A glutamate on one of the target's helices is the most distinctive residue of this site: in the starting model, all three CDRs of the binder, a 126-residue nanobody, lie around it. The target is the pentacotripeptide-repeat region of a PRORP domain-containing protein from fabids. Every structure here is predicted, and every outcome comes from comparing predictions rather than from measurement.

Target sequence: MVLNSMAEHGISPTMVHYACVVDLLGRTGHLNEGYDIIKNLPCKPSMSILESLLGACSAHGNVELAEKLCGMMIETDPEKAGPYVMLSNIYNASERWIDAGRVRSNLEGRELRKDPGFSALLVD

Starting nanobody: EVQLLESGGGLVQAGDSLRLSCAASGRTFDTGTRGWFRQAPGKEREFVAAILWLLGITYYADSVKGRFTISRDNAKNTVYLQMNSLKPEDTAIYYCAARGTGRGLSPYDPADYAYWGQGTQVTVSS

Predicted complex (target, then binder):
């Protein structure tokens, strides 16, 4: 709605305006519409846009979409632990203990593979 | 360098099932996404499905959701596409693709995939 009005008045949407629209859609429970915007962005979405919709998905109990957003965040910056922790929390809240454990094991495995010599020195 | 080899294509009738395989050889990235794309004659290559290799998180085109299932076998470094309830509009060359680490956010965009197989033909007759 807002994006269409801006275009009608000759104003080009910016990433800030996309972020506002995604946030509004998330807060009003229009989660799939927010995700559609993210899928069709003309450039890479910021982590803040992904985090905004992720928060809404968690609040509304949409585990499937939350899972997909976490996957996209991991693909953007695999070195950040935050998305792995959020995904583990989502799985734990859904009593999916095995999936939560798998996420943790993958994070730990990545750290070991990245710095195998240091990991070997840290193990007693 | 990743090398991808598709197999399992063929001619089937509408309503049938078919399973595609894509074996990867060479060095693979820890967090790379594997995907399937398809191209019908005279059309652009379109997204079908993707799987985040390490975590198994899956993504599907709306047109195949519920009918196609992407999966992986870590030991064989192979990704599969199980295609059920096939329709004539599924007729295309199916390509396997792999992303490099940190290539971007969209599993849907073919421009974000660095490695491609040569494709396997799937033909679904009425």
């Amino acid at each position: 709605m807002v994006l269409n009005s801006m275009a009608e008045h000759g104003i080009s949407p910016t990433m800030v305006h996309y972020a506002c629209v995604v946030d509004l859609l998330g807060r009003t429970g229009h989660l799939n519409e927010g995700y559609d915007i993210i899928k069709n962005l003309p450039c890479k979405p910021s982590m803040s846009i992904l985090e905004s919709l992720l928060g809404a998905c968690s609040a509304h109990g949409n585990v499937e979409l939350a899972e997909k957003l976490c996957g996209m965040m991991i693909e953007t910056d695999p070195e950040k632990a935050g998305p792995y922790v959020m995904l583990s929390n989502i799985y734990n809240a859904s009593e999916r203990w095995i999936d939560a454990g798998r996420v943790r094991s993958n994070l730990e495995g990545r750290e070991l593979r990245k710095d195998p010599g240091f990991s070997a020195l840290l193990v007693d | 360098e990743v090398q991808l080899l598709e197999s399992g294509g063929g001619l089937v009738q509408a309503g049938d099932s078919l399973r595609l395989s894509c074996a990867a050889s060479g060095r693979t990235f820890d967090t790379g996404t594997r995907g399937w794309f398809r191209q019908a004659p005279g059309k652009e290559r379109e997204f079908v499905a993707a799987i985040l290799w390490l975590l198994g998180i899956t993504y599907y085109a709306d047109s195949v959701k519920g009918r196609f299932t992407i999966s992986r076998d870590n030991a064989k470094n192979t990704v599969y596409l199980q295609m059920n309830s096939l329709k004539p509009e599924d007729t295309a060359i199916y390509y396997c693709a792999a992303r490099g680490t940190g290539r971007g956010l969209s599993p849907y965009d073919p421009a974000d995939y660095a490695y491609w197989g040569q494709g396997t033909q799937v033909t679904v007759s009425s």

Numbering runs sequentially along each chain, without an antibody scheme. The glutamate is target E75, which takes a hydrogen bond from binder T33, a salt bridge from binder R99 and a nonpolar contact from binder L52. CDR2 spreads from target K68 and M72 across to R102, N106 and R110, while CDR3 reaches target Y35, K39 and K44. Each candidate adds substitutions to the running best, initially this design, and is compared with it.

## Candidate 1: L54F and Y59K

With L54F and Y59K, both in CDR2, the candidate comes out behind in the prediction. Binder L54 rests against target R110, while binder Y59 lies along target K68 and hydrogen-bonds to the backbone of K68 and M72. The variant has no reliable placement. Phenylalanine adds bulk, and lysine puts a positive charge beside the target's own lysine, so either could be responsible. Both are dropped.

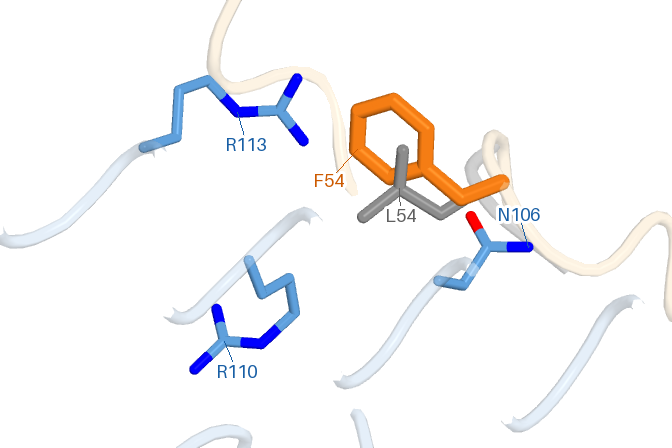
L54F laid onto the earlier pose near target N106, R110 and R113, with the old side chain gray, the new one orange and target residues blue. These views use one predicted model apiece and draw its polar contacts as dashes; the text follows the consensus of the predictions, so the two can differ.

## Candidate 2: D30G, Y59S and G104T

Combining D30G, Y59S and G104T leaves the design behind the running best. Binder D30 in CDR1 has no consistent partner, and G104 in CDR3 only grazes target K44 and E75. Serine keeps a hydroxyl at binder position 59 but is probably too short to reach the backbone that tyrosine does. The two glycine exchanges may also alter the loops. No dependable complex emerges, the effects cannot be separated, and the starting design stays.

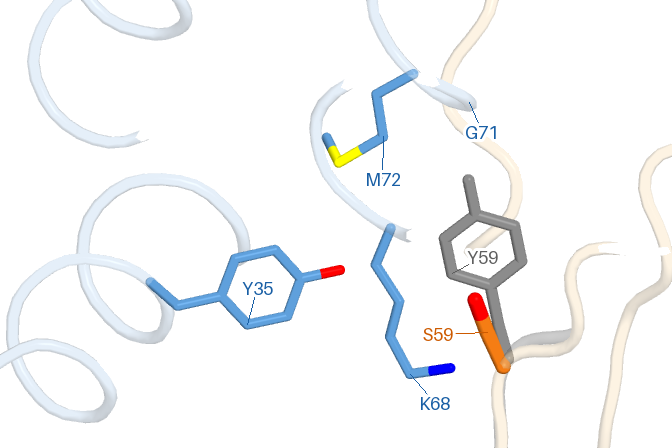
Y59S laid onto the earlier pose, with target Y35, K68, G71 and M72.

## Candidate 3: L52I, L54I and L105G

The set of L52I, L54I and L105G comes out ahead in the prediction. In CDR2, I52 keeps the leucine's contact with target E75 and adds G71, whose lack of a side chain leaves room on the helix. Binder I54 merely brushes target R102, N106 and R110. In CDR3, glycine gives up the leucine's packing against target K44, staying lightly in touch with it and T76.

Elsewhere, binder D62 gains a salt bridge to target K39, binder P107 settles on target M72, and binder Y108 now leans on target Y35. A closer seating of CDR3 is plausible, though no single substitution can be credited. All three enter the running best.

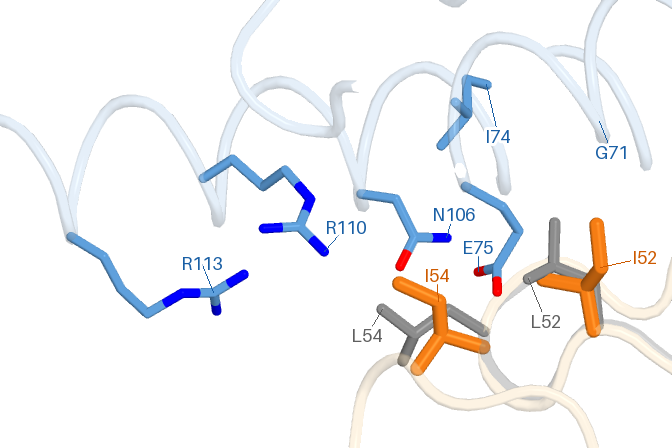
L52I and L54I, with target G71, I74, E75, N106, R110 and R113.

## Candidate 4: P107L

P107L, in CDR3, falls far behind. The binder's proline sits against target M72, and with leucine the prediction finds no convincing arrangement. Leucine ought to suit a methionine chemically, so the likelier explanation is its larger size or the loss of proline's restraint on the loop. P107 stays.

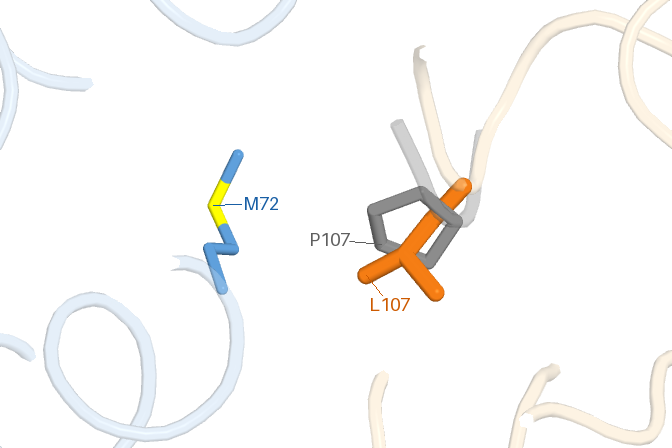
P107L laid onto the earlier pose beside target M72.

## Candidate 5: Y59L

On its own, Y59L puts the candidate well behind the running best. Binder Y59 now lies against both target K68 and M72 while hydrogen-bonding to their backbone. Leucine offers a nonpolar surface but no hydroxyl, and the docking becomes uncertain. Hydrophobicity alone appears insufficient, and the tyrosine is retained.

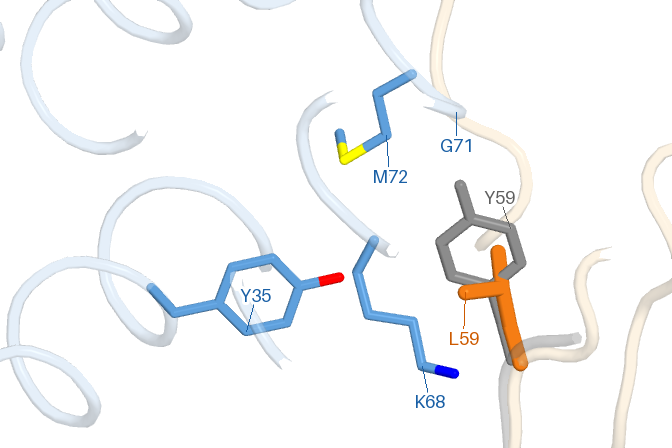
Y59L laid onto the earlier pose, with target Y35, K68, G71 and M72.

## Candidate 6: L55T and R99E

The prediction places L55T with R99E far behind. Binder L55 nestles against target I74 and N106 and makes a backbone hydrogen bond with R102; threonine would cover less of that patch. Binder R99 is only in glancing contact with target E75 at this stage, but glutamate would bring like charges together. Either could explain why the variant finds no settled position, and neither is kept.

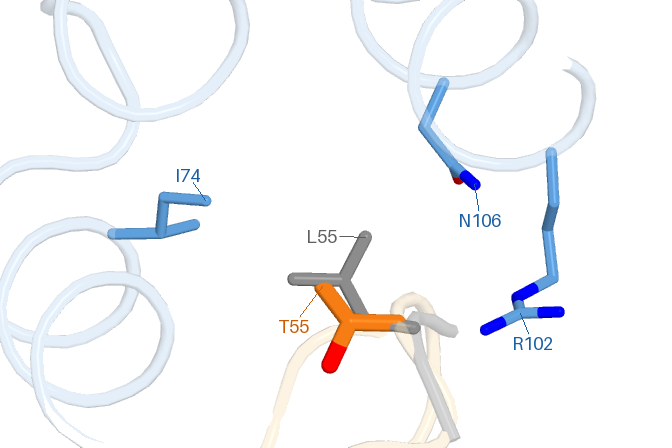
L55T laid onto the earlier pose, with target I74, R102 and N106.

## Candidate 7: I54Q

I54Q comes out far ahead in the prediction. The isoleucine skims target R102, N106 and R110, and the glutamine just skims R102 and N106, while binder I57 gains a contact with target K68. These small differences do not account for so large a gain. A flexible amide may simply suit this polar edge better than a branched hydrocarbon does. Q54 joins the running best.

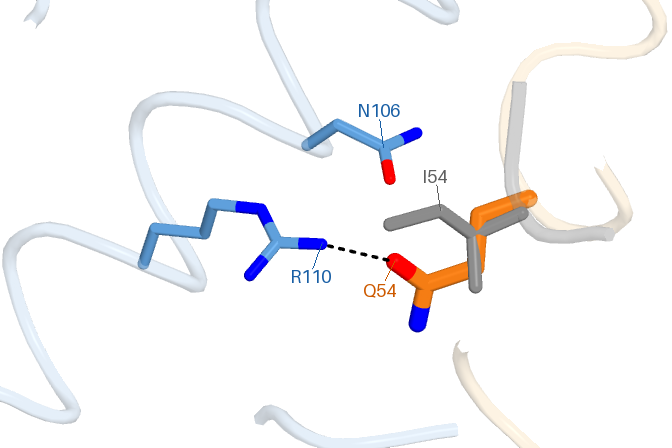
I54Q beside target N106 and R110.

## Candidate 8: T58I

A large step back follows T58I in CDR2. Binder T58 makes a backbone hydrogen bond with target K68, and the isoleucine variant cannot be placed with confidence. Such a bond need not depend on the side chain, so the contact alone does not explain the loss. Extra bulk or the missing hydroxyl may disturb the local conformation. Threonine remains.

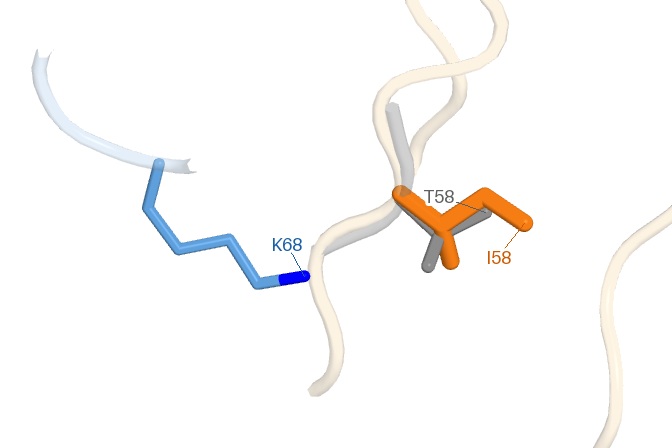
T58I laid onto the earlier pose next to target K68.

## Candidate 9: Y59D

Y59D ends up far behind and is discarded. Aspartate might seem a match for target K68, but binder Y59 uses that lysine as a packing surface and bonds to the backbone there and at M72. A short carboxylate can neither cover those residues nor donate to a carbonyl, and no trustworthy pose results. Every replacement so far lacks tyrosine's combination of a ring and a far-reaching hydroxyl.

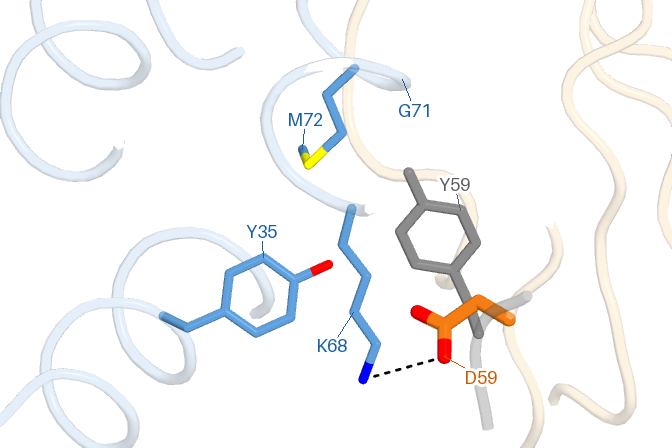
Y59D, with target Y35, K68, G71 and M72.

## Candidate 10: Y108N

With Y108N in CDR3, the design trails by a wide margin. Binder Y108 hydrogen-bonds to target Y35 and lies against both Y35 and K39. Asparagine can still form hydrogen bonds, but it lacks the reach and broad face of the ring, which may be why the complex is left unresolved. The running best is unchanged.

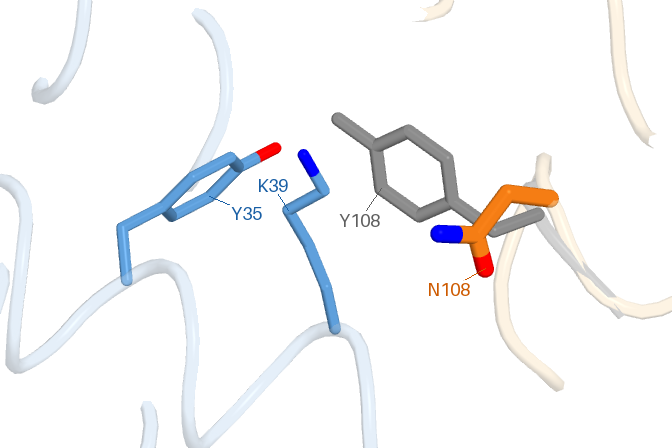
Y108N laid onto the earlier pose, with target Y35 and K39.

## Candidate 11: Q54I and L55G

Together, Q54I and L55G come out far behind. The first undoes a favorable substitution beside target R102 and N106. The second removes the side chain that meets target I74 and N106, and may loosen the backbone that bonds to R102. The earlier I54 design docks convincingly and this one does not, which suggests that losing L55 adds to the damage. Neither is carried forward.

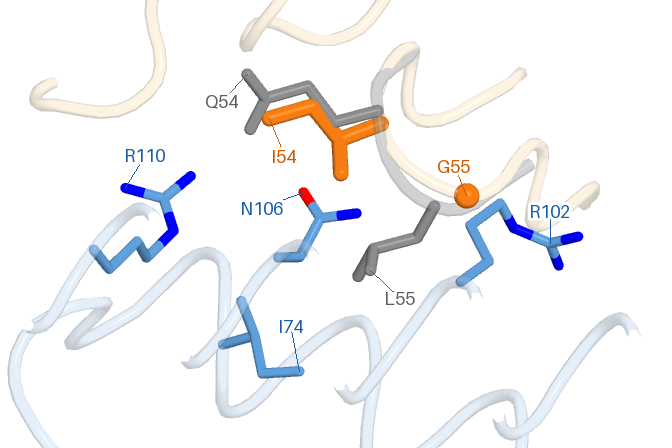
Q54I and L55G laid onto the earlier pose, with target I74, R102, N106 and R110.

## Candidate 12: G105Q

G105Q lands a long way behind in the prediction. Binder G105 sits just within reach of target K44 and E75. With glutamine the nanobody shifts, and the new side chain grazes target R96 instead. Binder P107 loses its hold on target M72, and binder Y108 its packing on target Y35. Those same contacts appear when glycine replaces leucine in candidate 3, so a side chain here probably hinders the seating of CDR3. Glycine stays.

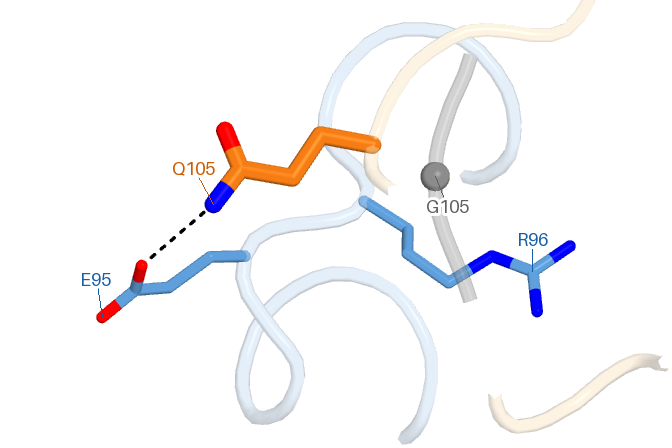
G105Q with the old binder laid onto the new pose, near target E95 and R96.

## Candidate 13: T33V

The CDR1 substitution T33V drops the candidate far behind. Valine has nearly the shape of threonine, but a methyl replaces the hydroxyl that can hydrogen-bond to target E75. The model no longer settles on a binding position, which points to that polar contact as an important one. T33 is kept.

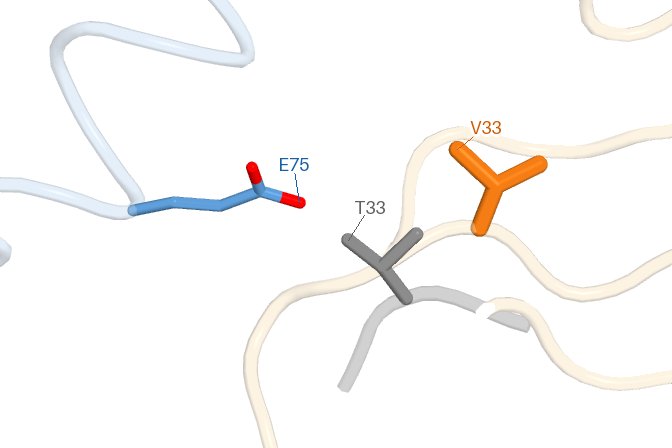
T33V beside target E75.

## Candidate 14: T58W and Y108F

Pairing T58W with Y108F gives a design that finishes well behind. Tryptophan puts a large ring where binder T58 makes its backbone bond with target K68. Phenylalanine keeps a ring for target Y35 and K39 but loses the hydroxyl that bonds to Y35. The placement is again unreliable. Since position 58 already tolerates isoleucine poorly, this says little about Y108F alone. Both are set aside.

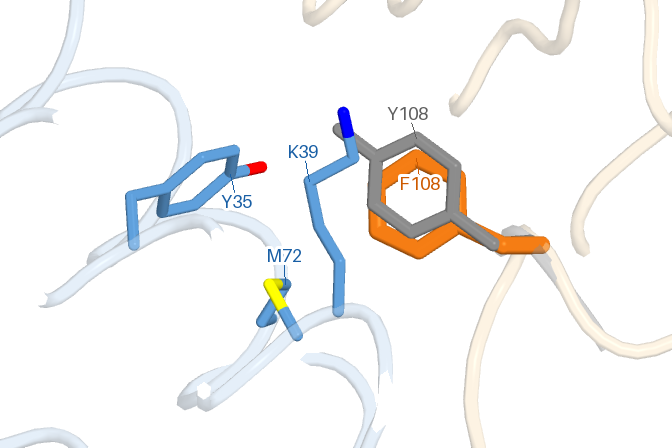
Y108F laid onto the earlier pose, with target Y35, K39 and M72.

## Candidate 15: G32A and Y108W

G32A with Y108W moves ahead in the prediction. Binder position 32 has no regular target partner as either glycine or alanine, though alanine could stiffen CDR1. The pose shifts, and binder W108 gives up the tyrosine's contacts with target Y35, keeps K39 and gains M72. The broad indole plausibly suits those long aliphatic side chains, and the hydrogen bond to Y35 appears dispensable in this setting. Both substitutions are kept, with the credit unresolved between them.

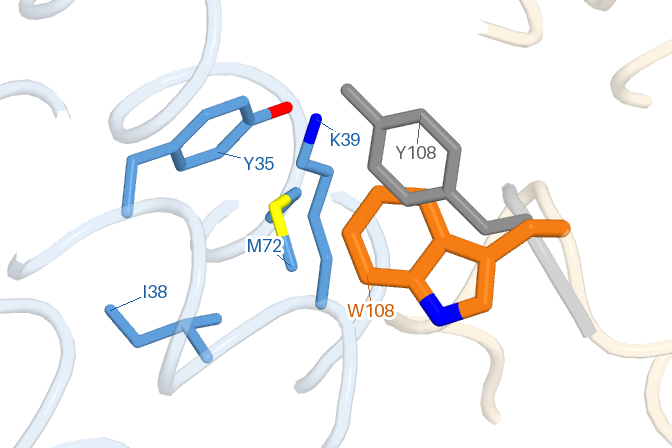
Y108W, with target Y35, I38, K39 and M72.

## What the target wants

Candidate 15 is the best design overall. It carries G32A, L52I, L54Q, L105G and Y108W relative to the start, and comes out far ahead of it with a confidently predicted interface.

Final nanobody: EVQLLESGGGLVQAGDSLRLSCAASGRTFDTATRGWFRQAPGKEREFVAAIIWQLGITYYADSVKGRFTISRDNAKNTVYLQMNSLKPEDTAIYYCAARGTGRGGSPWDPADYAYWGQGTQVTVSS

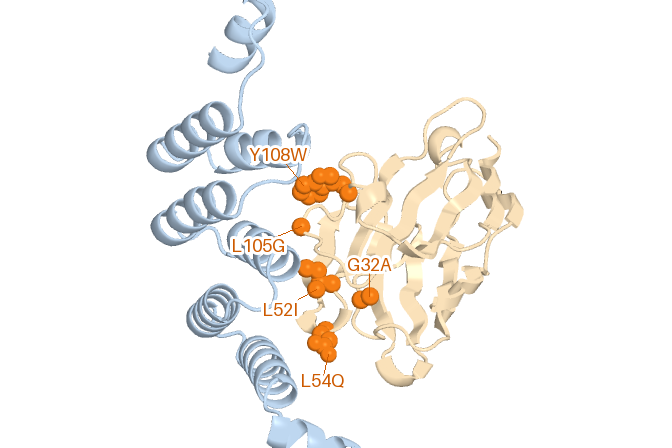
The final complex, with the target pale blue, the binder pale orange and side chains that differ from the start as orange spheres.

Around target E75, the predictions favor a hydroxyl at binder position 33, supported in the final model by a salt bridge from binder R99, packing from I52 and a backbone bond from G104. Along target K68 and M72, they favor tyrosine at binder position 59, with threonine beside it at 58. Leucine at 55 covers target I74 and N106, while the neighboring polar edge prefers glutamine to isoleucine at 54. In the final model, that glutamine lies against target N106 and makes a backbone hydrogen bond with R102.

In CDR3, the predictions favor glycine at 105, proline at 107 against target M72, and a large aromatic at 108 against target K39. Binder D62 and D112 pair with target K39 and K44 respectively, although neither is varied here. Binder R72 remains close to the like charge of target R102, also untested.

The predictions argue against removing the hydroxyl at 33, replacing Y59 or P107, enlarging 58 or 105, and putting a small polar residue at 108. Less certainly, because these come only in combination, they disfavor shrinking L55 or placing an acid at 99 opposite target E75.